# Reading a nanobody interface on ribonuclease HI

A histidine sits among leucine, isoleucine and alanine side chains on a helical face of the target, ribonuclease HI from Sphingomonadaceae. Arginines, acidic residues and a strand border this patch. The binder is a 112-residue nanobody, numbered sequentially rather than by an antibody scheme. All structures and binding effects here are computed predictions, not measurements.

Target sequence: MSSVPLKLFFDGGCRPNPGRIEIGVVVRGVTHILDDCGHGTNSDAEWLAAIHALRVARELGAVSVDLRGDSALVVGQARGTARCRSAELRAHRDAFQTLAATFETVKIRHVGRSHNLAGIALARLHPR

Starting binder: EVQLVESGGGLVQAGGSLRLSCVASGISFFSFSAAWYRQPPGNERDWVATIYFDIPVYADSVKGRFTVSRDNAKNTLYLQMNSLEPEDTATYYCWDRGYGIWGQGTLVTVSS

Computed backbone of the complex, before any changes:
Amino acid sequence: MSSVPLKLFFDGGCRPNPGRIEIGVVVRGVTHILDDCGHGTNSDAEWLAAIHALRVARELGAVSVDLRGDSALVVGQARGTARCRSAELRAHRDAFQTLAATFETVKIRHVGRSHNLAGIALARLHPR
Amino acid sequence: EVQLVESGGGLVQAGGSLRLSCVASGISFFSFSAAWYRQPPGNERDWVATIYFDIPVYADSVKGRFTVSRDNAKNTLYLQMNSLEPEDTATYYCWDRGYGIWGQGTLVTVSS
């Protein structure tokens, strides 16, 4: 029986930028947050979130995944349609691709910020 | 205070092997990305390898020859360097993303 792709939302950021990285993944209504992933930029945070989403999917036993994020740049870099201009960005992409190769299929697509459940979950870490 | 201390450098003939260690104190290494960089004499610091959680990635110049790993019980990051070449001569630094800090470095000299 072929499995339906597991849908996962991912988001990462830091406040201030650069600064302390927070990442979140939402899958099947369950939130997976790492609220201190070191120091970096928003781009570092988004990439770590994409990598973490694949780790969560692997732990859940998924063979096909559908990743959703709101950074058009990171989605484009992961798809190969945007360049990684620094060695660090290329290292992020290579880590993502290495882990992605362990799945039968990995799709990654852009969604608007208001539709990114992971971004909504991360926002709850900061009082209003 | 947070410190990273590299060790294991030295003089080795081409084709030889070395294992570098980076011990962290005041922090935990696991759960974050950590990296090895190197600075050849008279040149800028170059990326060598990073371990993201449990996933290693490598610069093209070291793929197949170097292996990065970590031992969480010892709070230590390792770099196993095999088939060393003279162009691998450099001061090797570990770097921890969590605290954004560098070690003091360990010198590796590869003679022809």

Each variant is built on the reference, meaning the best design so far, and compared with it. Replacements are always in the binder, whose variable loops are CDR1, CDR2 and CDR3.

## The helical face and its bordering strand

Q: Is F53L a favourable change for binding the target?

A: No, it is predicted to be unfavourable. In the reference, F53 of CDR2 rests against target L34, I51 and R55. Leucine is still hydrophobic but smaller, and may cover this surface too poorly. The variant cannot be placed reliably on the target, so its contacts are unknown. F53 stays.

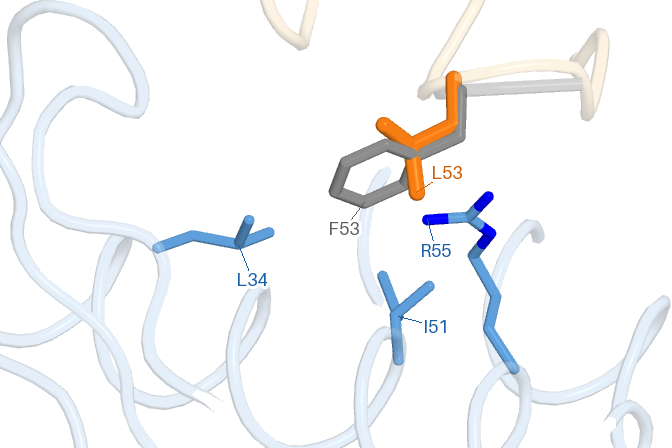
F53L, with the old side chain in gray, the new one in orange, and target L34, I51 and R55 in blue. Throughout, dashed lines are the polar contacts of just the one model drawn; the text counts only contacts that most of the models share.

Q: Up, down or flat: how does D54N/G98F affect binding?

A: Predicted binding goes down. Binder D54 forms salt bridges with target R55 and R58, while G98 in CDR3 only grazes target G38 and H39. Asparagine removes the charge and phenylalanine adds bulk beside the strand. Either could be responsible, and no dependable bound structure emerges. Neither is kept.

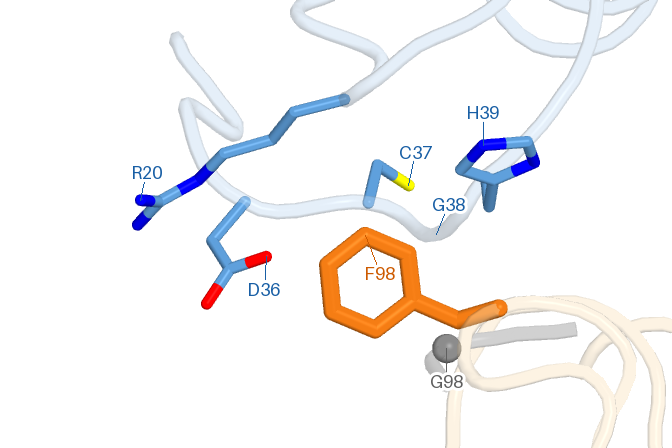
G98F beside target R20, D36, C37, G38 and H39.

Q: Does Y52F/D54A/G98A strengthen binding?

A: No, modelled binding gets weaker. Binder Y52 lies among target L48, I51, A91, H92 and A95, and hydrogen-bonds to both the side chain and backbone of H92. Phenylalanine lacks its hydroxyl, alanine at 54 cannot form salt bridges, and alanine at 98 is less flexible than glycine. The variant's placement is uncertain and these effects cannot be separated. The reference stands.

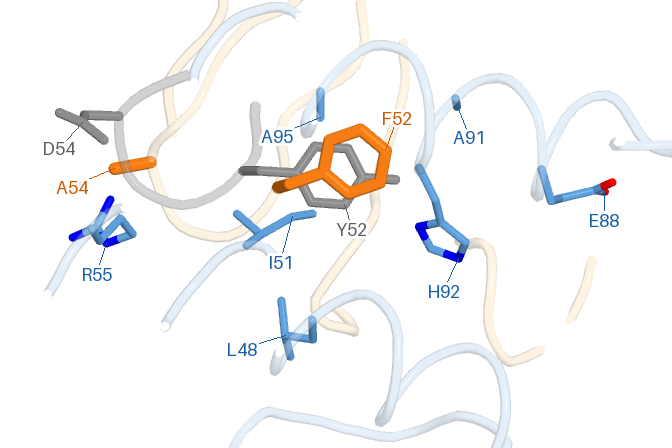
Y52F and D54A with target residues including L48, R55 and H92.

Q: Does F32V/R97N/G98M make the binder stickier?

A: No, it is predicted to be about equally sticky. In CDR1, V32 keeps target C37 and trades D36 for L48. In CDR3, N97 loses arginine's salt bridges to target D44 and E88, but retains the main-chain pairing with H39, touches G38 and hydrogen-bonds to the C37 backbone. Binder M98 merely brushes target D36 and G38. Gains and losses may cancel, and the reference is unchanged.

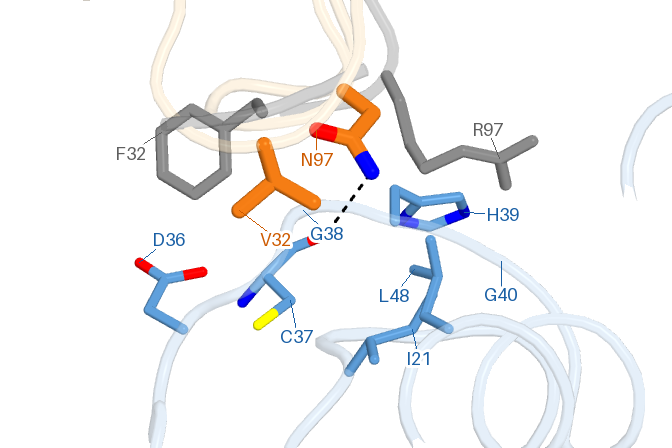
R97N and F32V near target D36, C37, G38, H39 and L48.

Q: Should V57Y go into an affinity-maturation round?

A: No, it is expected to undermine binding. Binder V57 sits against D94 and A95 on a target helix. Tyrosine may be too large for that close approach, although there is no trustworthy bound model to confirm it. V57 stays.

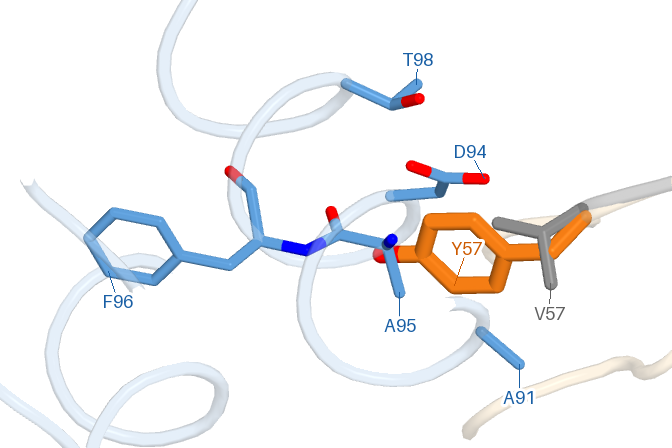
V57Y laid onto the earlier design's pose, near target A91, D94, A95 and T98.

Q: What happens to affinity when F32I is introduced?

A: Predicted affinity rises. Binder F32 contacts target D36 and C37, whereas I32 contacts C37 and L48. A branched aliphatic side chain against leucine is plausibly a better match than a ring against aspartate. Valine makes the same switch without a net gain, perhaps because it is smaller or because its companion replacements offset the benefit. F32I enters the reference.

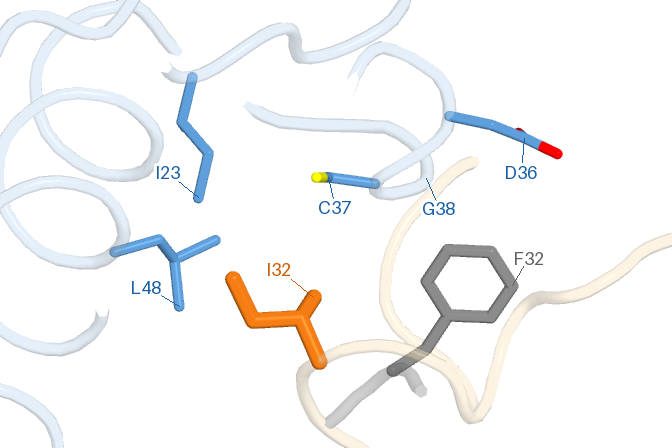
F32I among target I23, D36, C37, G38 and L48.

## The CDR2 contact patch and the CDR3 edge

Q: Could you say whether F53W/Y99N is favourable for binding?

A: Yes, it is predicted to be strongly favourable. In the current reference, binder F53 meets target L34, I51, H52 and R55, and W53 keeps all but L34. Binder position 99 has no lasting contact before or after. In the binder's framework, Y37 gains a hydrogen bond to target E88, and W47 gains contact with target A87. The broader indole may fit the helix better and settle the framework closer, but this pair alone cannot assign the credit. Both replacements are carried forward.

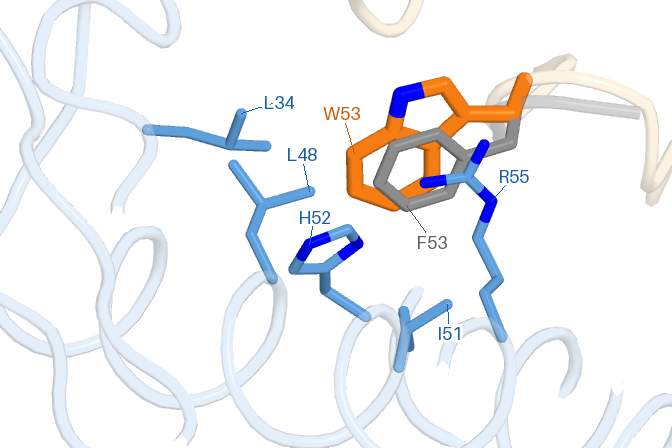
F53W with target L34, L48, I51, H52 and R55.

Q: Does W53E/I55V/R97N send binding up, down or leave it flat?

A: Sharply down, by prediction. Glutamate removes the ring lying on target I51, H52 and R55. Valine shortens binder I55, which rests on target A95, T98 and L99. Asparagine cannot reproduce binder R97's salt bridge to target D44. No reliable complex is obtained, so each replacement's share of the loss is unknown. The reference stands.

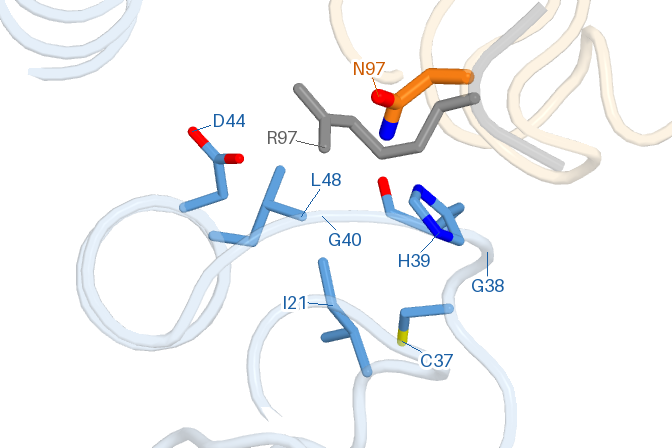
R97N laid onto the earlier design's pose, beside target G38, H39, D44 and L48.

Q: Does F29A/S31R/G98D strengthen binding to the target?

A: Yes, computed binding strengthens. Binder positions 29 and 31 make no persistent target contact in either design, and position 98 hydrogen-bonds to target R20 through its backbone as either glycine or aspartate. An acid near that arginine could help, but the contacts do not explain the gain. All three replacements join the reference.

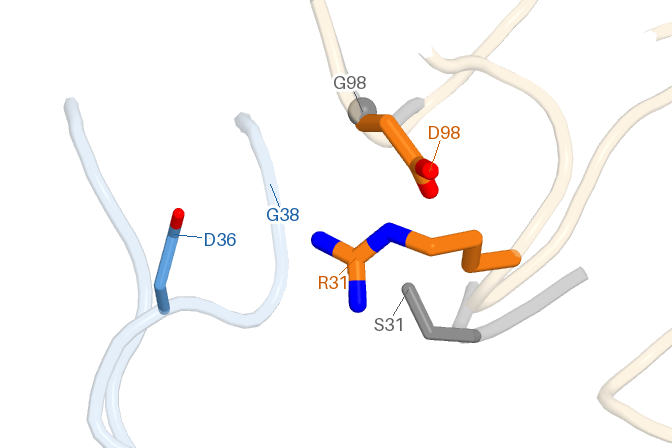
G98D and S31R with target D36 and G38.

Q: Is the binder stickier with D98E?

A: No, it is modelled as about equally sticky. Glutamate keeps the negative charge and the bond to target R20. Since that bond comes from the binder's backbone, a slightly longer side chain probably matters little. D98 stays.

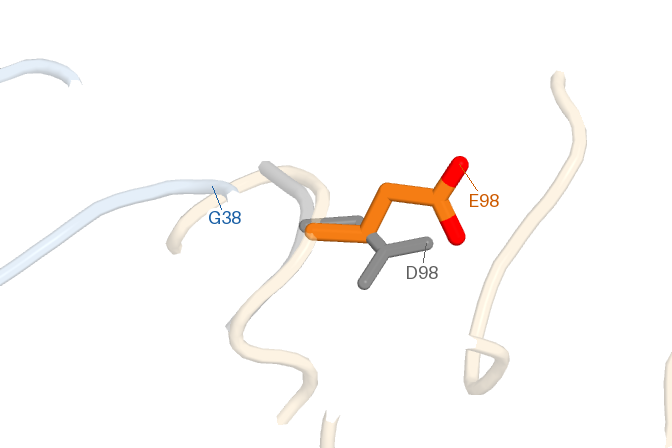
D98E beside target G38.

## Around target H92, I51 and H39

Q: Does Y52W/R97Q belong in an affinity-maturation round?

A: No, it is predicted to undermine binding severely. Binder W52 still touches target L48, I51, H92 and A95, but loses A91 and the hydrogen bonds to H92. Binder Q97 keeps only the main-chain pairing with target H39, giving up the D44 salt bridge and the packing against G38, D44 and L48. Binder D98 also loses its bond to target R20. Either replacement could be costly, and neither is kept.

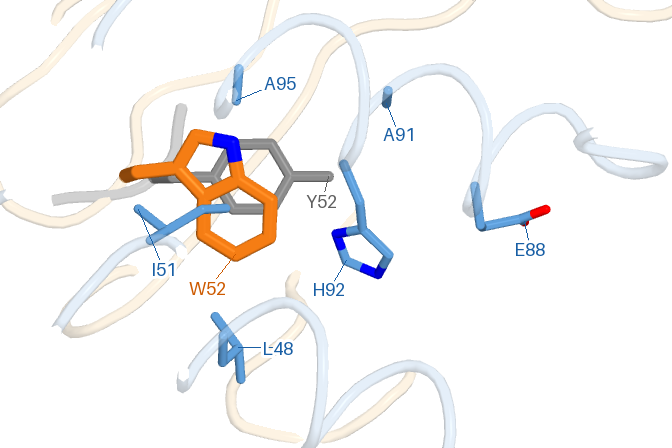
Y52W among target L48, I51, E88, A91, H92 and A95.

Q: What happens to affinity with Y52W/D98F/G100S?

A: Computed affinity falls steeply. Binder W52 again lacks the hydrogen bonds to target H92, and here loses I51 and A91 too. Binder F98 keeps the bond to target R20 and adds packing along D36, C37 and G38, while binder S100 meets target H39 more fully than glycine does. Binder R97 gains a salt bridge to target E88 but stops packing against G38 and D44, and binder Y37 loses its bond to E88.

The added contacts evidently do not compensate. Y52W is shared with the previous variant, making it a suspect, though it is never tested alone. The reference stands.

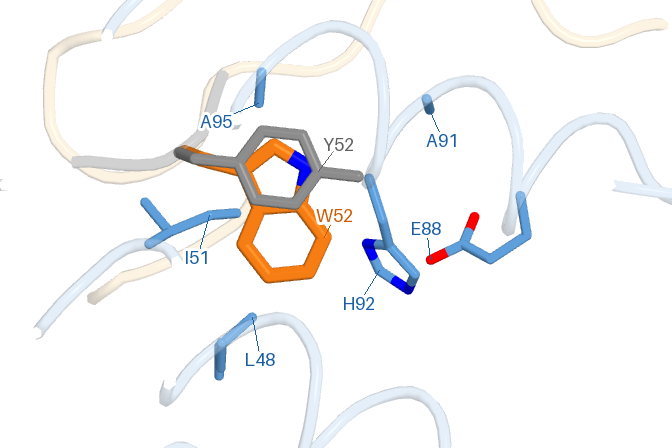
Y52W in this variant, with target residues including I51, A91 and H92.

Q: Would W53F be a favourable change?

A: No, the prediction is unfavourable. Binder W53 now spans target L48, I51, H52 and R55, whereas phenylalanine reaches L34 but gives up L48 and H52. This single reversal isolates position 53 and suggests that the larger ring contributes to the earlier gain from F53W/Y99N. W53 stays.

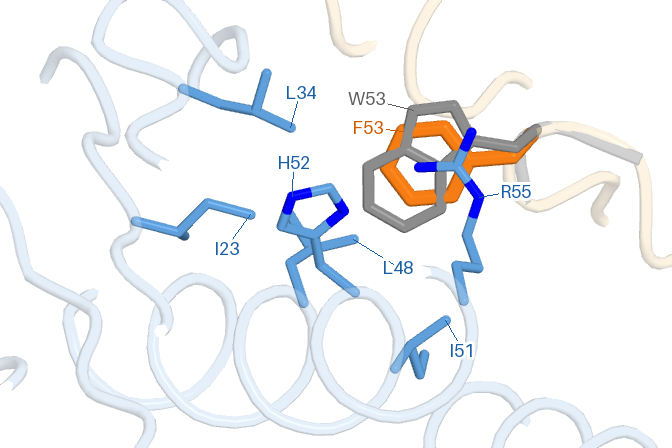
W53F with target I23, L34, L48, I51, H52 and R55.

Q: Up, down or flat: what does N99D do to binding?

A: Predicted binding is flat. Asparagine and aspartate both only skim target R20, so the added charge is probably too loosely placed to form a useful ion pair. N99 stays.

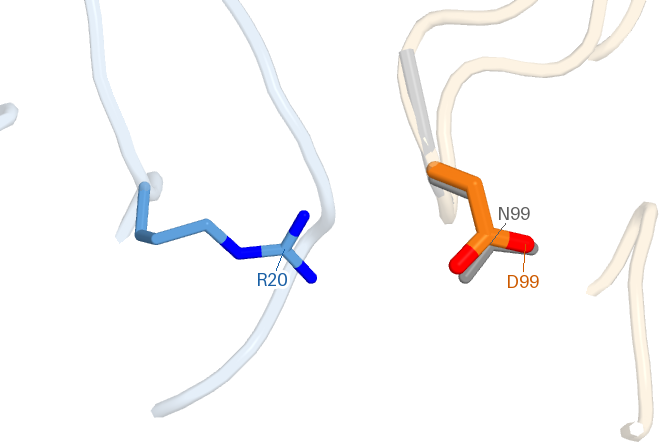
N99D near target R20.

Q: Does W53Q/V57M strengthen binding?

A: No, modelled binding gets much weaker. Binder Q53 touches and hydrogen-bonds to target R55 but leaves L48, I51 and H52. Binder M57 keeps valine's contacts with target A91, D94 and A95. Elsewhere, binder I32 loses target L48, binder W47 loses target A91, and binder Y52 loses its bond to the target H92 backbone. The missing ring is the likelier cause, although the longer methionine may also shift the fit. Neither is kept.

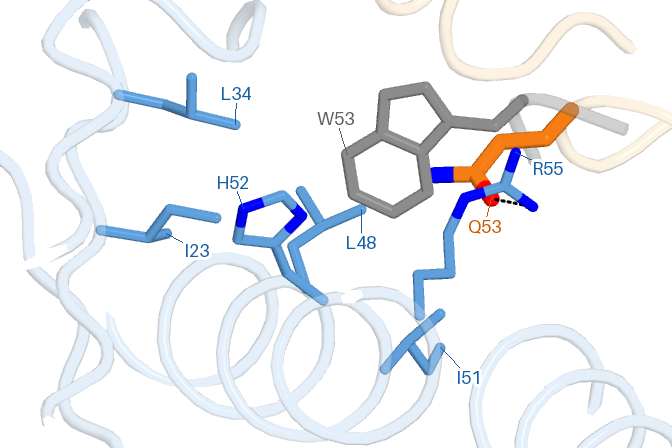
W53Q with target residues including L48, I51, H52 and R55.

Q: Does R97K/D98N make the binder stickier?

A: No, it is expected to be far less sticky. Binder K97 forms salt bridges with target D44 and E88, but loses arginine's hydrogen bonds to H39 and its packing against G38, D44 and L48. Binder N98 exchanges the bond to target R20 for packing and a hydrogen bond at G38. Binder Y37 loses target E88, and binder W53 loses target L48. A positive charge at 97 seems insufficient to preserve this arrangement, though the two replacements are not separated. The reference stands.

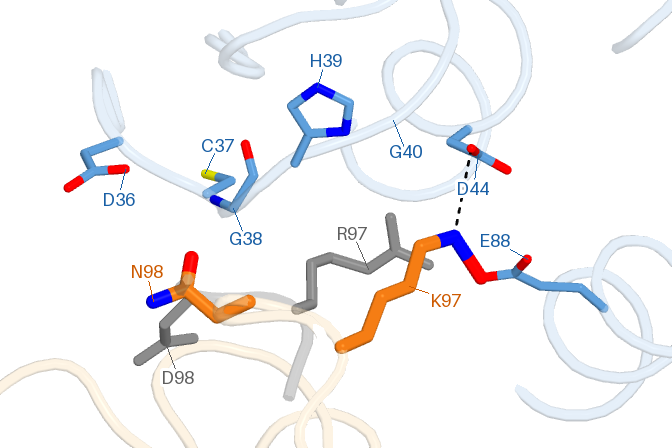
R97K and D98N near target G38, H39, D44 and E88.

## The whole interface

The best design carries F29A/S31R/F32I/F53W/G98D/Y99N. It is predicted to bind far better than the starting binder, and its interface is modelled with confidence.

Final binder: EVQLVESGGGLVQAGGSLRLSCVASGISAFRISAAWYRQPPGNERDWVATIYWDIPVYADSVKGRFTVSRDNAKNTLYLQMNSLEPEDTATYYCWDRDNGIWGQGTLVTVSS

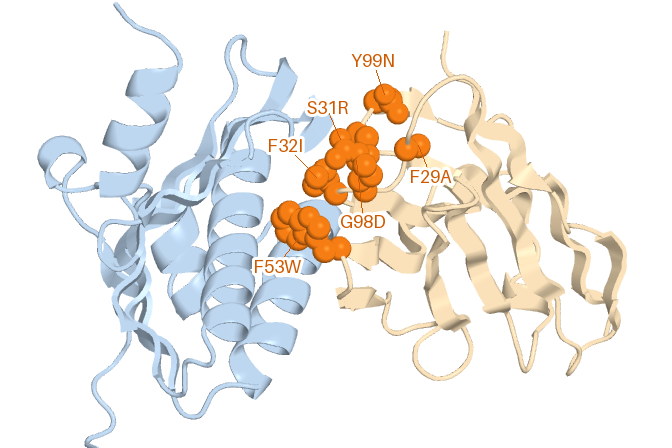
The whole final complex, with the target in pale blue, the binder in pale orange and side chains that differ from the start as orange spheres.

On the target's helices, the predictions favour a broad aromatic at binder position 53 and a branched aliphatic at 32. W53 and I32 both reach target L48, and each is supported by a single replacement. Tyrosine appears to suit binder position 52, combining packing with hydrogen bonds to target H92. Around it, binder W47, I55 and V57 supply hydrophobic contact, binder D54 pairs with target R58, and binder Y37 bonds to target E88.

Along the strand, the predictions favour arginine at binder position 97, linking target H39, D44 and L48, although asparagine is tolerated in one combination. Binder position 98 accepts aspartate or glutamate, and 99 accepts asparagine or aspartate.

The predictions argue against shrinking binder position 53 or placing tyrosine at 57. On evidence from combined replacements only, they also discourage replacing Y52, neutralising D54, or treating lysine or glutamine as a stand-in for R97.